Target, a type II toxin-antitoxin system VapC family toxin from Chloroflexota: MNYLLDTCVINELISTHPNPDVIGFVDSLEQEEIYLSVITVGEITKGIHLLPNSERKRQLETWLRDAFLARFDGHILPLDTKVFMRWGELSANLERLGLPPASAMDSLIAATALTHQMVLVTMHEDDFRNTQLEIVNPW

Starting nanobody, numbered sequentially: QVQLQESGGGLVQAGGSLRLSCVASGRDIKDYYNVWFRQAPGKERKFVAAIYDDDTRYAESVKGRFTISRDNAKNTVHLQMNSLKPEDTAVYYCHSRDGWDLEFYWGKGTQVTVSS

The two are predicted to dock like this:
């Protein structure tokens, strides 16, 4: 089974006192099963650049380039044509049902998971409830 | 590099006590988030207790019965398990992680069996 990690999972894993249930779930998965969206890379990059200038910010920038991207090399999924077609289908289905749309980023993450038949790992399961995704909330 | 070795498991009667130990080599445990997990037969691996710095956390099912501690000089994490119940029967795994660079390590596990 392949898993797409939402950005909140990465933020939890790198926090000072991470939730042990999140750790237990993610750290029990095989590396070959774990994937990210390019959206998550962008969100982490944005978060680092919003930090005040400091040694910690510099360390996180180095970590992003030298460790994080290398660890997930080959497992960072792009927003390609297949994903955008799935996004269109998902968005149309939600609109037909009169349901509120997820944010653009959330709906693209959902489309990525659906396209690649992955389980989405997130704390925000309510944001994805109407997408027919298989979701794990390890929190 | 980093290796975790659990010990202290075994067979015990309900109401009894065991003390698990996890000895780390290759890195200092004080710099890690250290966790005990357990896996009952046919079930998913579940959180038991965690320690980072002097902050401790426990699963609700073990609060008041189990105590996690560490000995930085011996590079060891302990789990004192008191008032053991048959539902505590599981393989207990030591886990250490450095959240900042996403490194983590698992021990091989130690069997705890609590008979009624």
């Amino acid at each position: 089974m392949n898993y797409l990690l939402d950005t909140c999972v990465i933020n939890e894993l790198i926090s000072t006192h991470p939730n042990p249930d999140v750790i237990g779930f993610v750290d029990s998965l095989e590396q070959e099963e774990i994937y990210l969206s390019v959206i998550t890379v962008g969100e982490i990059t944005k978060g680092i650049h919003l930090l005040p200038n400091s040694e910690r910010k510099r360390q996180l920038e180095t970590w992003l380039r030298d460790a994080f991207l290398a660890r997930f090399d080959g497992h960072i999924l792009p927003l390609d044509t297949k994903v955008f077609m799935r996004w269109g289908e998902l968005s149309a289905n939600l609109e037909r049902l009169g349901l509120p749309p997820a944010s653009a980023m959330d709906s693209l993450i959902a489309a990525t998971a659906l396209t690649h038949q992955m389980v989405l790992v997130t704390m925000h399961e309510d944001d994805f409830r109407n997408t027919q995704l298989e979701i794990v909330n390890p929190w | 590099q980093v290796q975790l070795q659990e010990s202290g498991g075994g067979l015990v009667q309900a109401g009894g006590s065991l003390r698990l130990s996890c000895v780390a080599s290759g890195r200092d445990i004080k710099d890690y988030y250290n966790v005990w997990f357990r896996q009952a037969p046919g079930k998913e691996r579940k959180f038991v207790a965690a320690i980072y710095d002097d902050d401790t956390r426990y699963a609700e099912s073990v609060k008041g019965r189990f105590t996690i501690s560490r000995d930085n000089a011996k590079n060891t994490v302990h789990l004192q398990m008191n008032s053991l119940k048959p539902e505590d029967t599981a393989v207990y795994y030591c886990h250490s992680r450095d959240g900042w660079d996403l490194e983590f390590y698992w021990g091989k596990g130690t069997q705890v069996t609590v008979s009624s």

All structures and binding effects reported here were predicted computationally, and none is an experimental finding.

## Mutant 1

As a result of the binder substitutions Y to I at position 52 and D to T at position 101, predicted affinity increased. In CDR2, Y52 had rested against target loop residue H17. The smaller I52 only grazed target T16 and H17, and binder D55 moved against H17, possibly using the vacated space. Position 101 in CDR3 remained peripheral. Both substitutions entered the baseline, the best design so far.

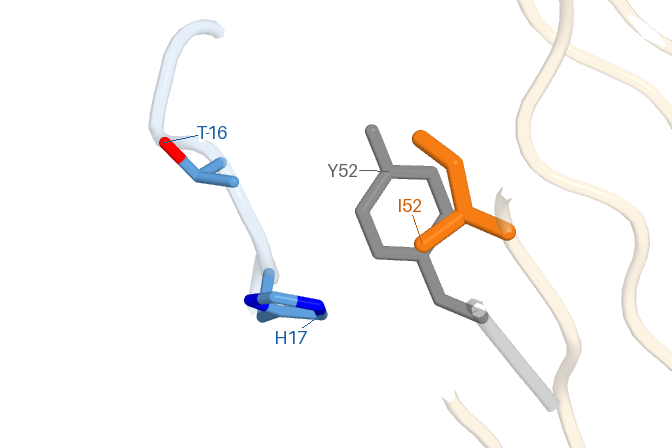
Y to I at position 52 near target T16 and H17, with the old side chain gray, the new one orange and target residues blue. The close-ups each come from a single predicted structure, whose polar contacts are dashed; a bond that most other predictions lack is treated as absent in the text.

## Mutant 2

With Y to F at position 33, R to Q at 57 and R to Y at 97, predicted engagement with the target faded sharply. No reliable binding pose emerged. In the baseline, Y33 (CDR1) and R57 (CDR2) had hydrogen-bonded to the backbone of target P18, and R97 (CDR3) had formed a salt bridge with target D27. Removing these polar groups together may have been too costly.

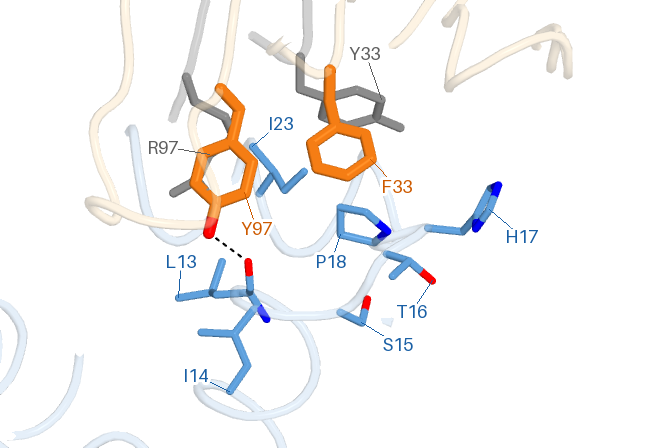
R to Y at position 97 and Y to F at 33, with target L13, P18 and I23.

## Mutant 3

The binder bearing R to Q at position 57, H to Y at 95 and G to K at 99 was predicted to bind better than the baseline. In CDR3, Y95 kept the hydrogen bond that histidine had made to target D27 and also reached I23 on the same helix, plausibly through its larger ring. Q57 gave up the bond to target P18, and K99 made no lasting contact. All three were carried forward, despite the accompanying loss of the R97 salt bridge.

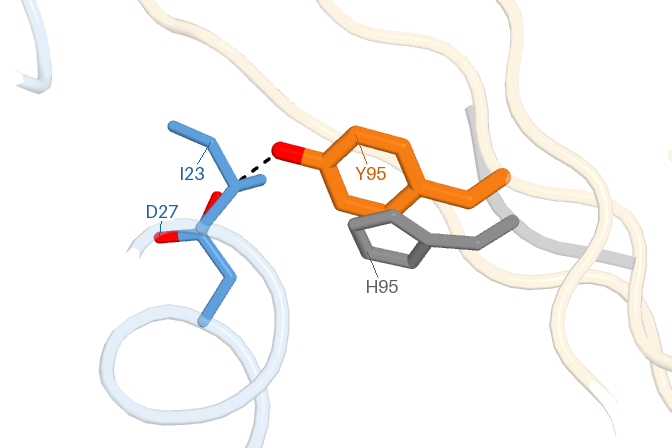
H to Y at position 95, with target I23 and D27.

## Mutant 4

Following D to E at position 55, R to Y at 97 and L to G at 102, predicted affinity fell steeply. The complex could not be modelled reliably. D55 had hydrogen-bonded to target H17, and R97 to the backbone of target L13. L102 in CDR3 had lain against target I14 and W63, a hydrophobic contact that glycine has no side chain to replace.

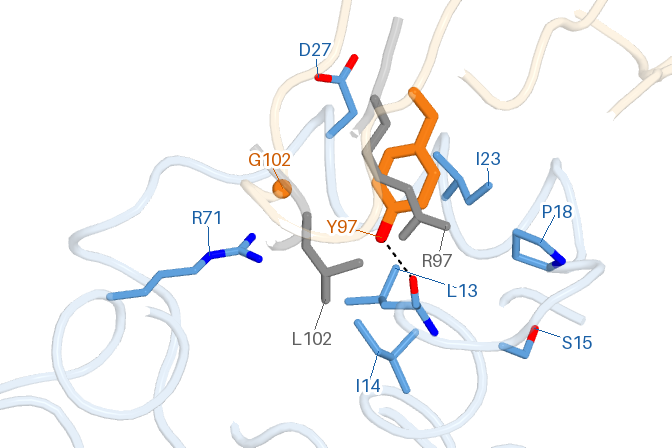
R to Y at position 97 and L to G at 102, with target L13, I14 and R71.

## Mutant 5

For the mutant with D to F at position 55, Y to F at 95 and F to G at 104, predicted engagement weakened greatly. F55 and F95 still touched target H17 and D27, respectively, but could not hydrogen-bond to them. G104 gained a backbone bond to D27 but lacked the ring that had covered target D27 and R71. The new contacts apparently did not offset these losses.

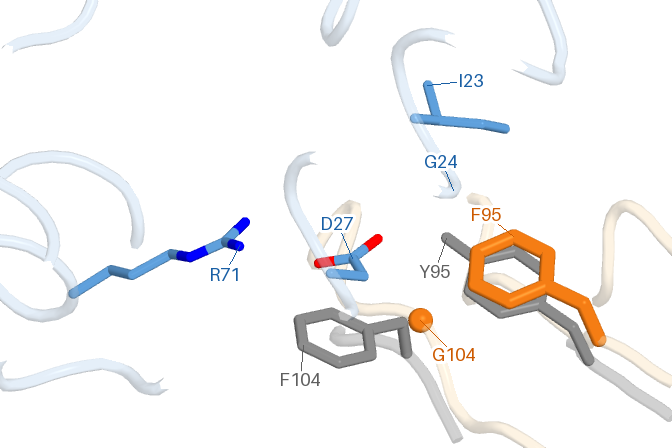
Y to F at position 95 and F to G at 104, with target I23, D27 and R71.

## Mutant 6

The binder carrying I to F at position 52, L to I at 102 and F to L at 104 was predicted to bind far worse than the baseline. Its placement was uncertain. All three side chains stayed hydrophobic, which suggested that shape also mattered, whether beside target H17 (position 52), I14 and W63 (102), or D27 and R71 (104).

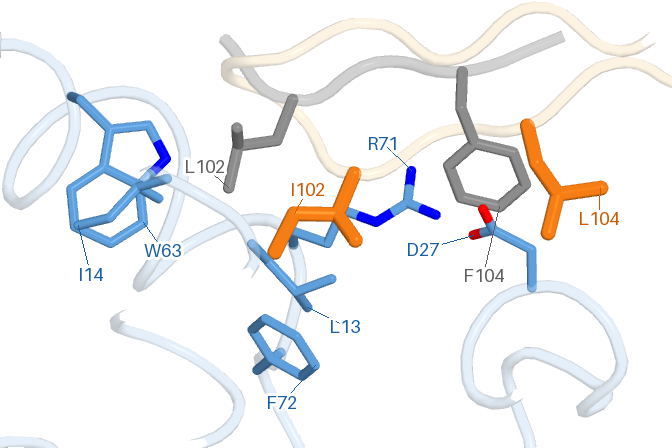
L to I at position 102 and F to L at 104, with target I14, D27, W63 and R71.

## Mutant 7

After Y to K at position 95, R to N at 97 and F to N at 104, predicted affinity dropped markedly. No dependable pose was found. Lysine could in principle pair with target D27, but the mutant lacked both aromatic rings that had rested on that residue, and asparagine may have been too short to reach target L13 from position 97.

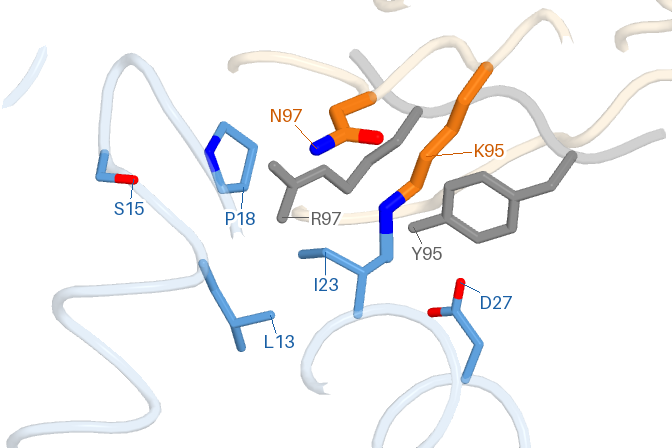
R to N at position 97 and Y to K at 95, with target L13, I23 and D27.

## Mutant 8

With I to Y at position 52, Q to R at 57 and R to F at 97, predicted engagement declined severely. The binding mode was unresolved. The first two substitutions restored starting residues, while the phenylalanine side chain could not reproduce the hydrogen bond from R97 to the backbone of target L13.

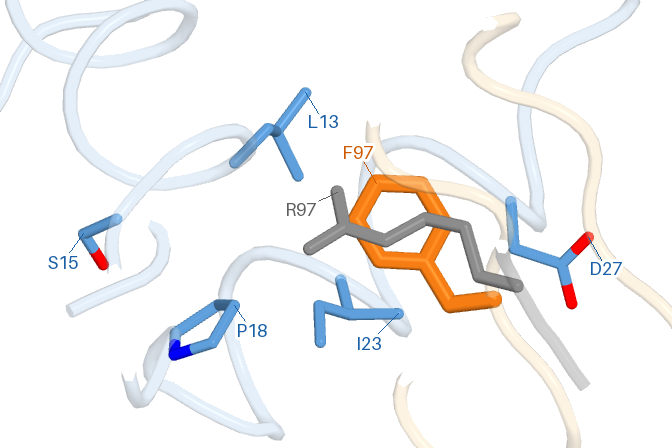
R to F at position 97, with target L13, P18 and I23.

## Mutant 9

The binder with R to W at position 97, W to Q at 100 and L to V at 102 was predicted to attach much less well than the baseline. It could not be placed with confidence. These CDR3 substitutions added bulk near target L13 and shrank the side chains that had met target Q59, I14 and W63; either change might have spoiled the fit.

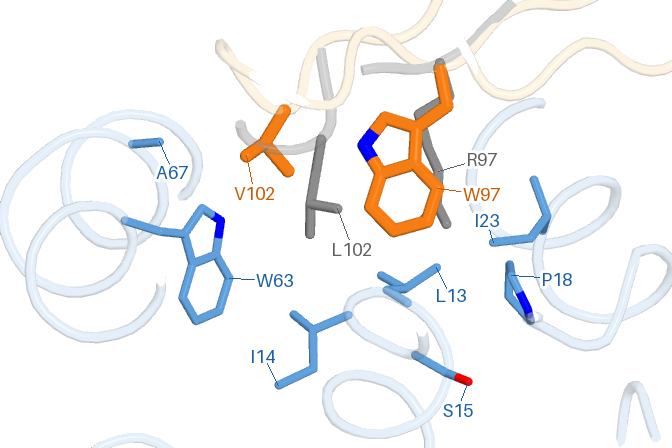
L to V at position 102 and R to W at 97, overlaid on the baseline pose with target L13, I14 and W63.

## Mutant 10

As a result of Y to L at position 33 alone, predicted affinity rose. Leucine kept the contact with target P18 but lost tyrosine's hydrogen bond to its backbone. That bond was therefore dispensable, and a compact aliphatic side chain may have fitted the proline ring better. L33 joined the baseline.

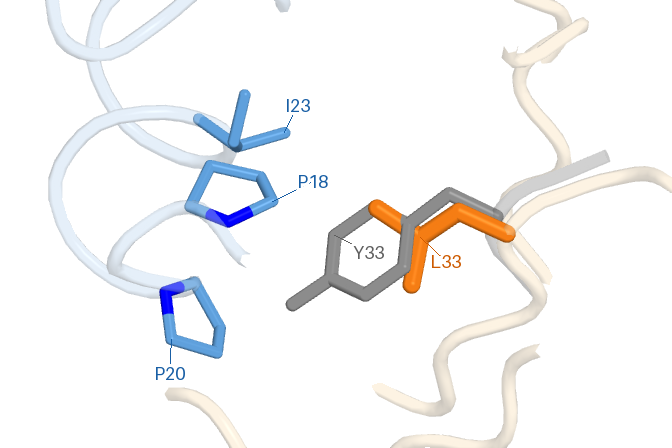
Y to L at position 33, with target P18, P20 and I23.

## Mutant 11

With only F to H at position 104, predicted engagement faded substantially. Histidine still met target D27 but no longer reached R71. This single substitution suggested that the space between those target helices favored a larger, less polar ring, despite the charged residues around it.

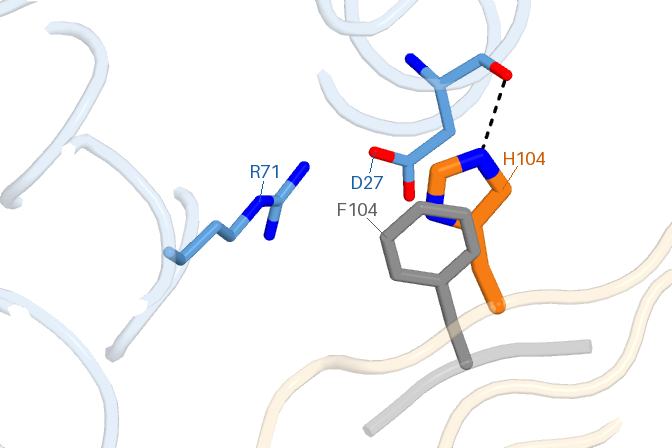
F to H at position 104, with target D27 and R71.

## Mutant 12

The binder bearing Y to N at position 95 and F to R at 104 was predicted to bind far more weakly than the baseline. No credible complex was obtained. Both rings covering target D27 were again removed, and an arginine close to that acidic residue apparently did not compensate.

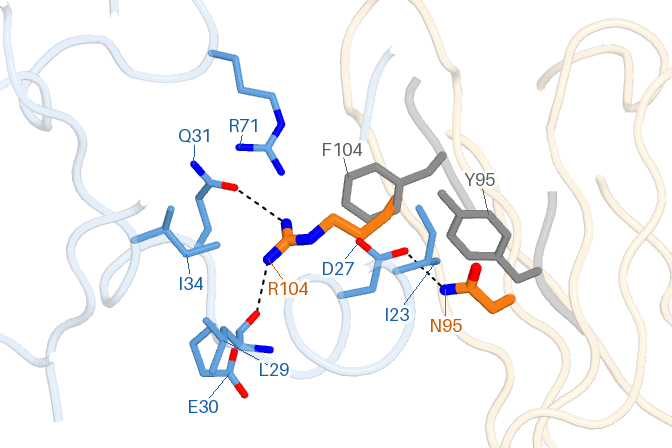
F to R at position 104 and Y to N at 95, with target I23, D27 and R71.

## Mutant 13

Following I to V at position 52, R to T at 97 and T to S at 101, predicted affinity decreased sharply. The pose was poorly defined. I52 and T101 had made only glancing contacts, so a plausible cause was the inability of the short threonine to bond to target L13 as R97 had.

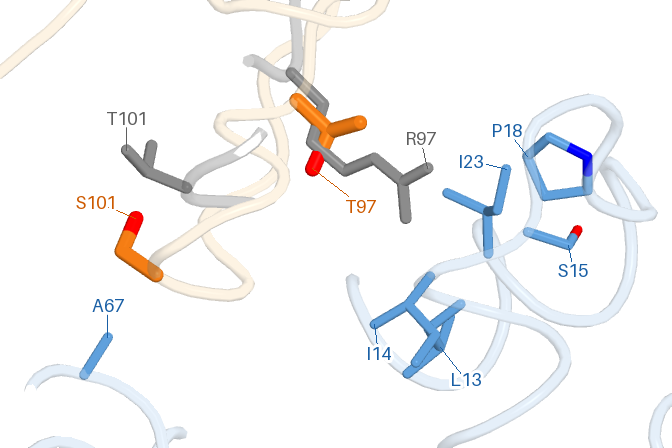
R to T at position 97 and T to S at 101, with target L13, I23 and A67.

## Mutant 14

For the mutant with Y to F at position 32, R to Y at 97 and T to K at 101, predicted engagement intensified. Y97 preserved the hydrogen bond to the backbone of target L13 and added ring contacts with target L13, P18 and I23. Binder L33 and V35 also reached target P20, although L102 left target I14. F32 had no stable contact, and K101 merely brushed target R71.

Y97 offered the clearest explanation, but it was not tested alone, and its presence in mutants 2 and 4 indicated that its value depended on the surrounding residues. All three substitutions were retained.

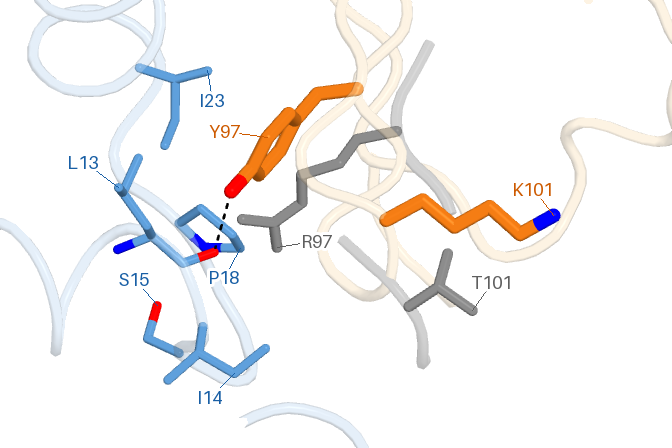
R to Y at position 97 and T to K at 101, with target L13, P18 and I23.

## Mutant 15

The binder carrying Y to K at position 97, L to P at 102 and F to L at 104 was predicted to hold the target far less well than the baseline. No pose was trustworthy. Both rings touching target I23 were gone. Proline also lacks an amide hydrogen and restricts the backbone, which may have disrupted the backbone bond from position 102 to target R71.

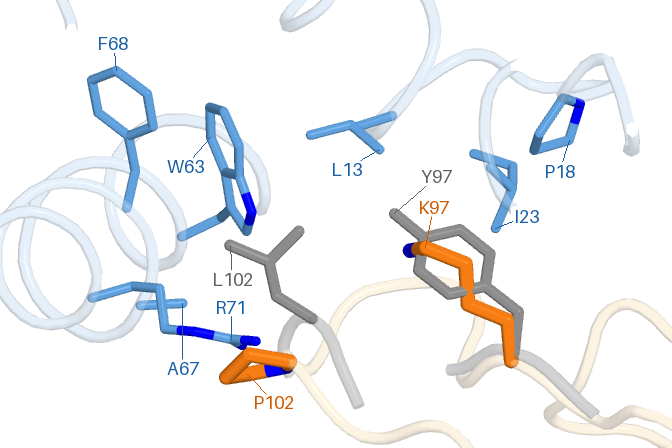
L to P at position 102 and Y to K at 97, overlaid on the baseline pose with target L13, I23 and R71.

## Mutant 16

After L to F at position 33, D to G at 55 and Y to F at 97, predicted affinity fell heavily. The interface could not be resolved. The mutant lacked the side-chain groups that had hydrogen-bonded to target H17 and L13, and F33 may have crowded target P18 and P20.

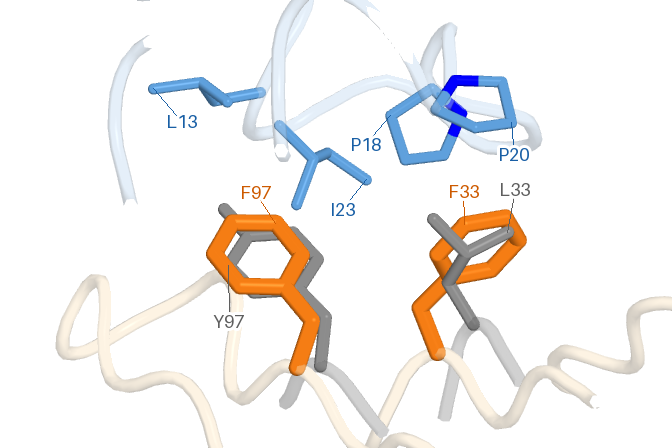
Y to F at position 97 and L to F at 33, with target L13, P18 and P20.

## Mutant 17

With K to S at position 30, Y to H at 95 and F to H at 104, predicted engagement weakened. Position 30 in CDR1 stayed clear of the target, and H104 kept the contacts with target I23 and D27. H95 only skimmed those residues and lost the hydrogen bond to D27, a likely contributor to the decline.

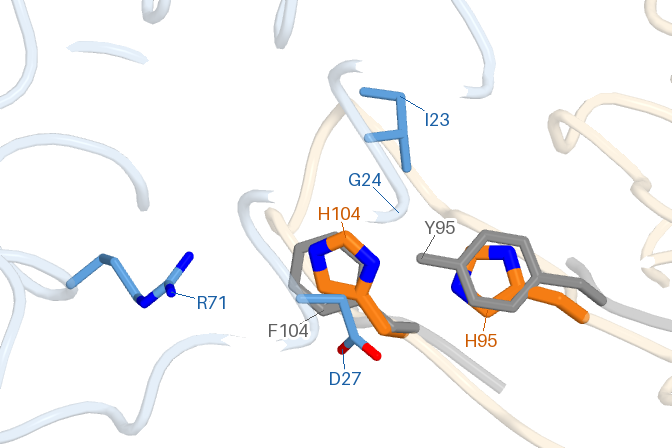
F to H at position 104 and Y to H at 95, with target I23 and D27.

## Mutant 18

The binder with L to I at position 33, I to V at 52 and W to E at 100 was predicted to bind much worse than the baseline. Its orientation was left uncertain. W100 had nestled against target I14, Q59, L60 and W63, a largely nonpolar patch probably ill suited to glutamate, although the two subtler substitutions could also have contributed.

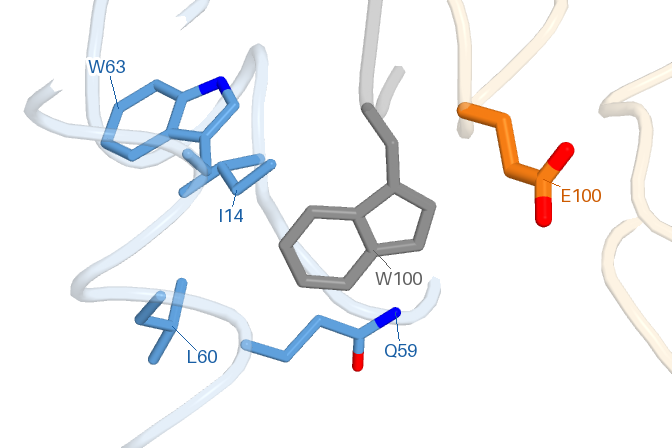
W to E at position 100, overlaid on the baseline pose with target I14, Q59, L60 and W63.

## Best design and target preferences

Mutant 14 was the best design, with a confidently modelled interface and far stronger predicted binding than the starting nanobody.

Final sequence: QVQLQESGGGLVQAGGSLRLSCVASGRDIKDFLNVWFRQAPGKERKFVAAIIDDDTQYAESVKGRFTISRDNAKNTVHLQMNSLKPEDTAVYYCYSYDKWKLEFYWGKGTQVTVSS

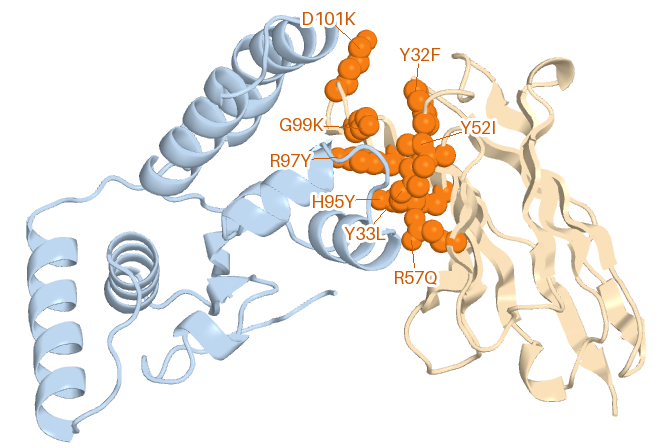
The final complex, with the target pale blue, the binder pale orange and side chains that differ from the start as orange spheres.

The predictions favored an interface led by CDR3. Tyrosines at binder positions 95 and 97 combined ring contacts around target I23 with hydrogen bonds to target D27 and the L13 backbone, respectively. F104 covered target I23 and D27, while W100 and L102 supplied hydrophobic bulk near target W63 and L13. Outside CDR3, L33, V35, F37 and F47 gathered around target P20, with L33 also on P18, and I52 and the hydrogen-bonding D55 held target H17.

Only the preferences for leucine over tyrosine at position 33 and phenylalanine over histidine at 104 were tested in isolation. The combined mutants argued more tentatively against removing the hydroxyls at 95 and 97, replacing D55, shrinking or reshaping the side chains at 100 and 102, and trading the rings over target D27 for charged or small polar residues.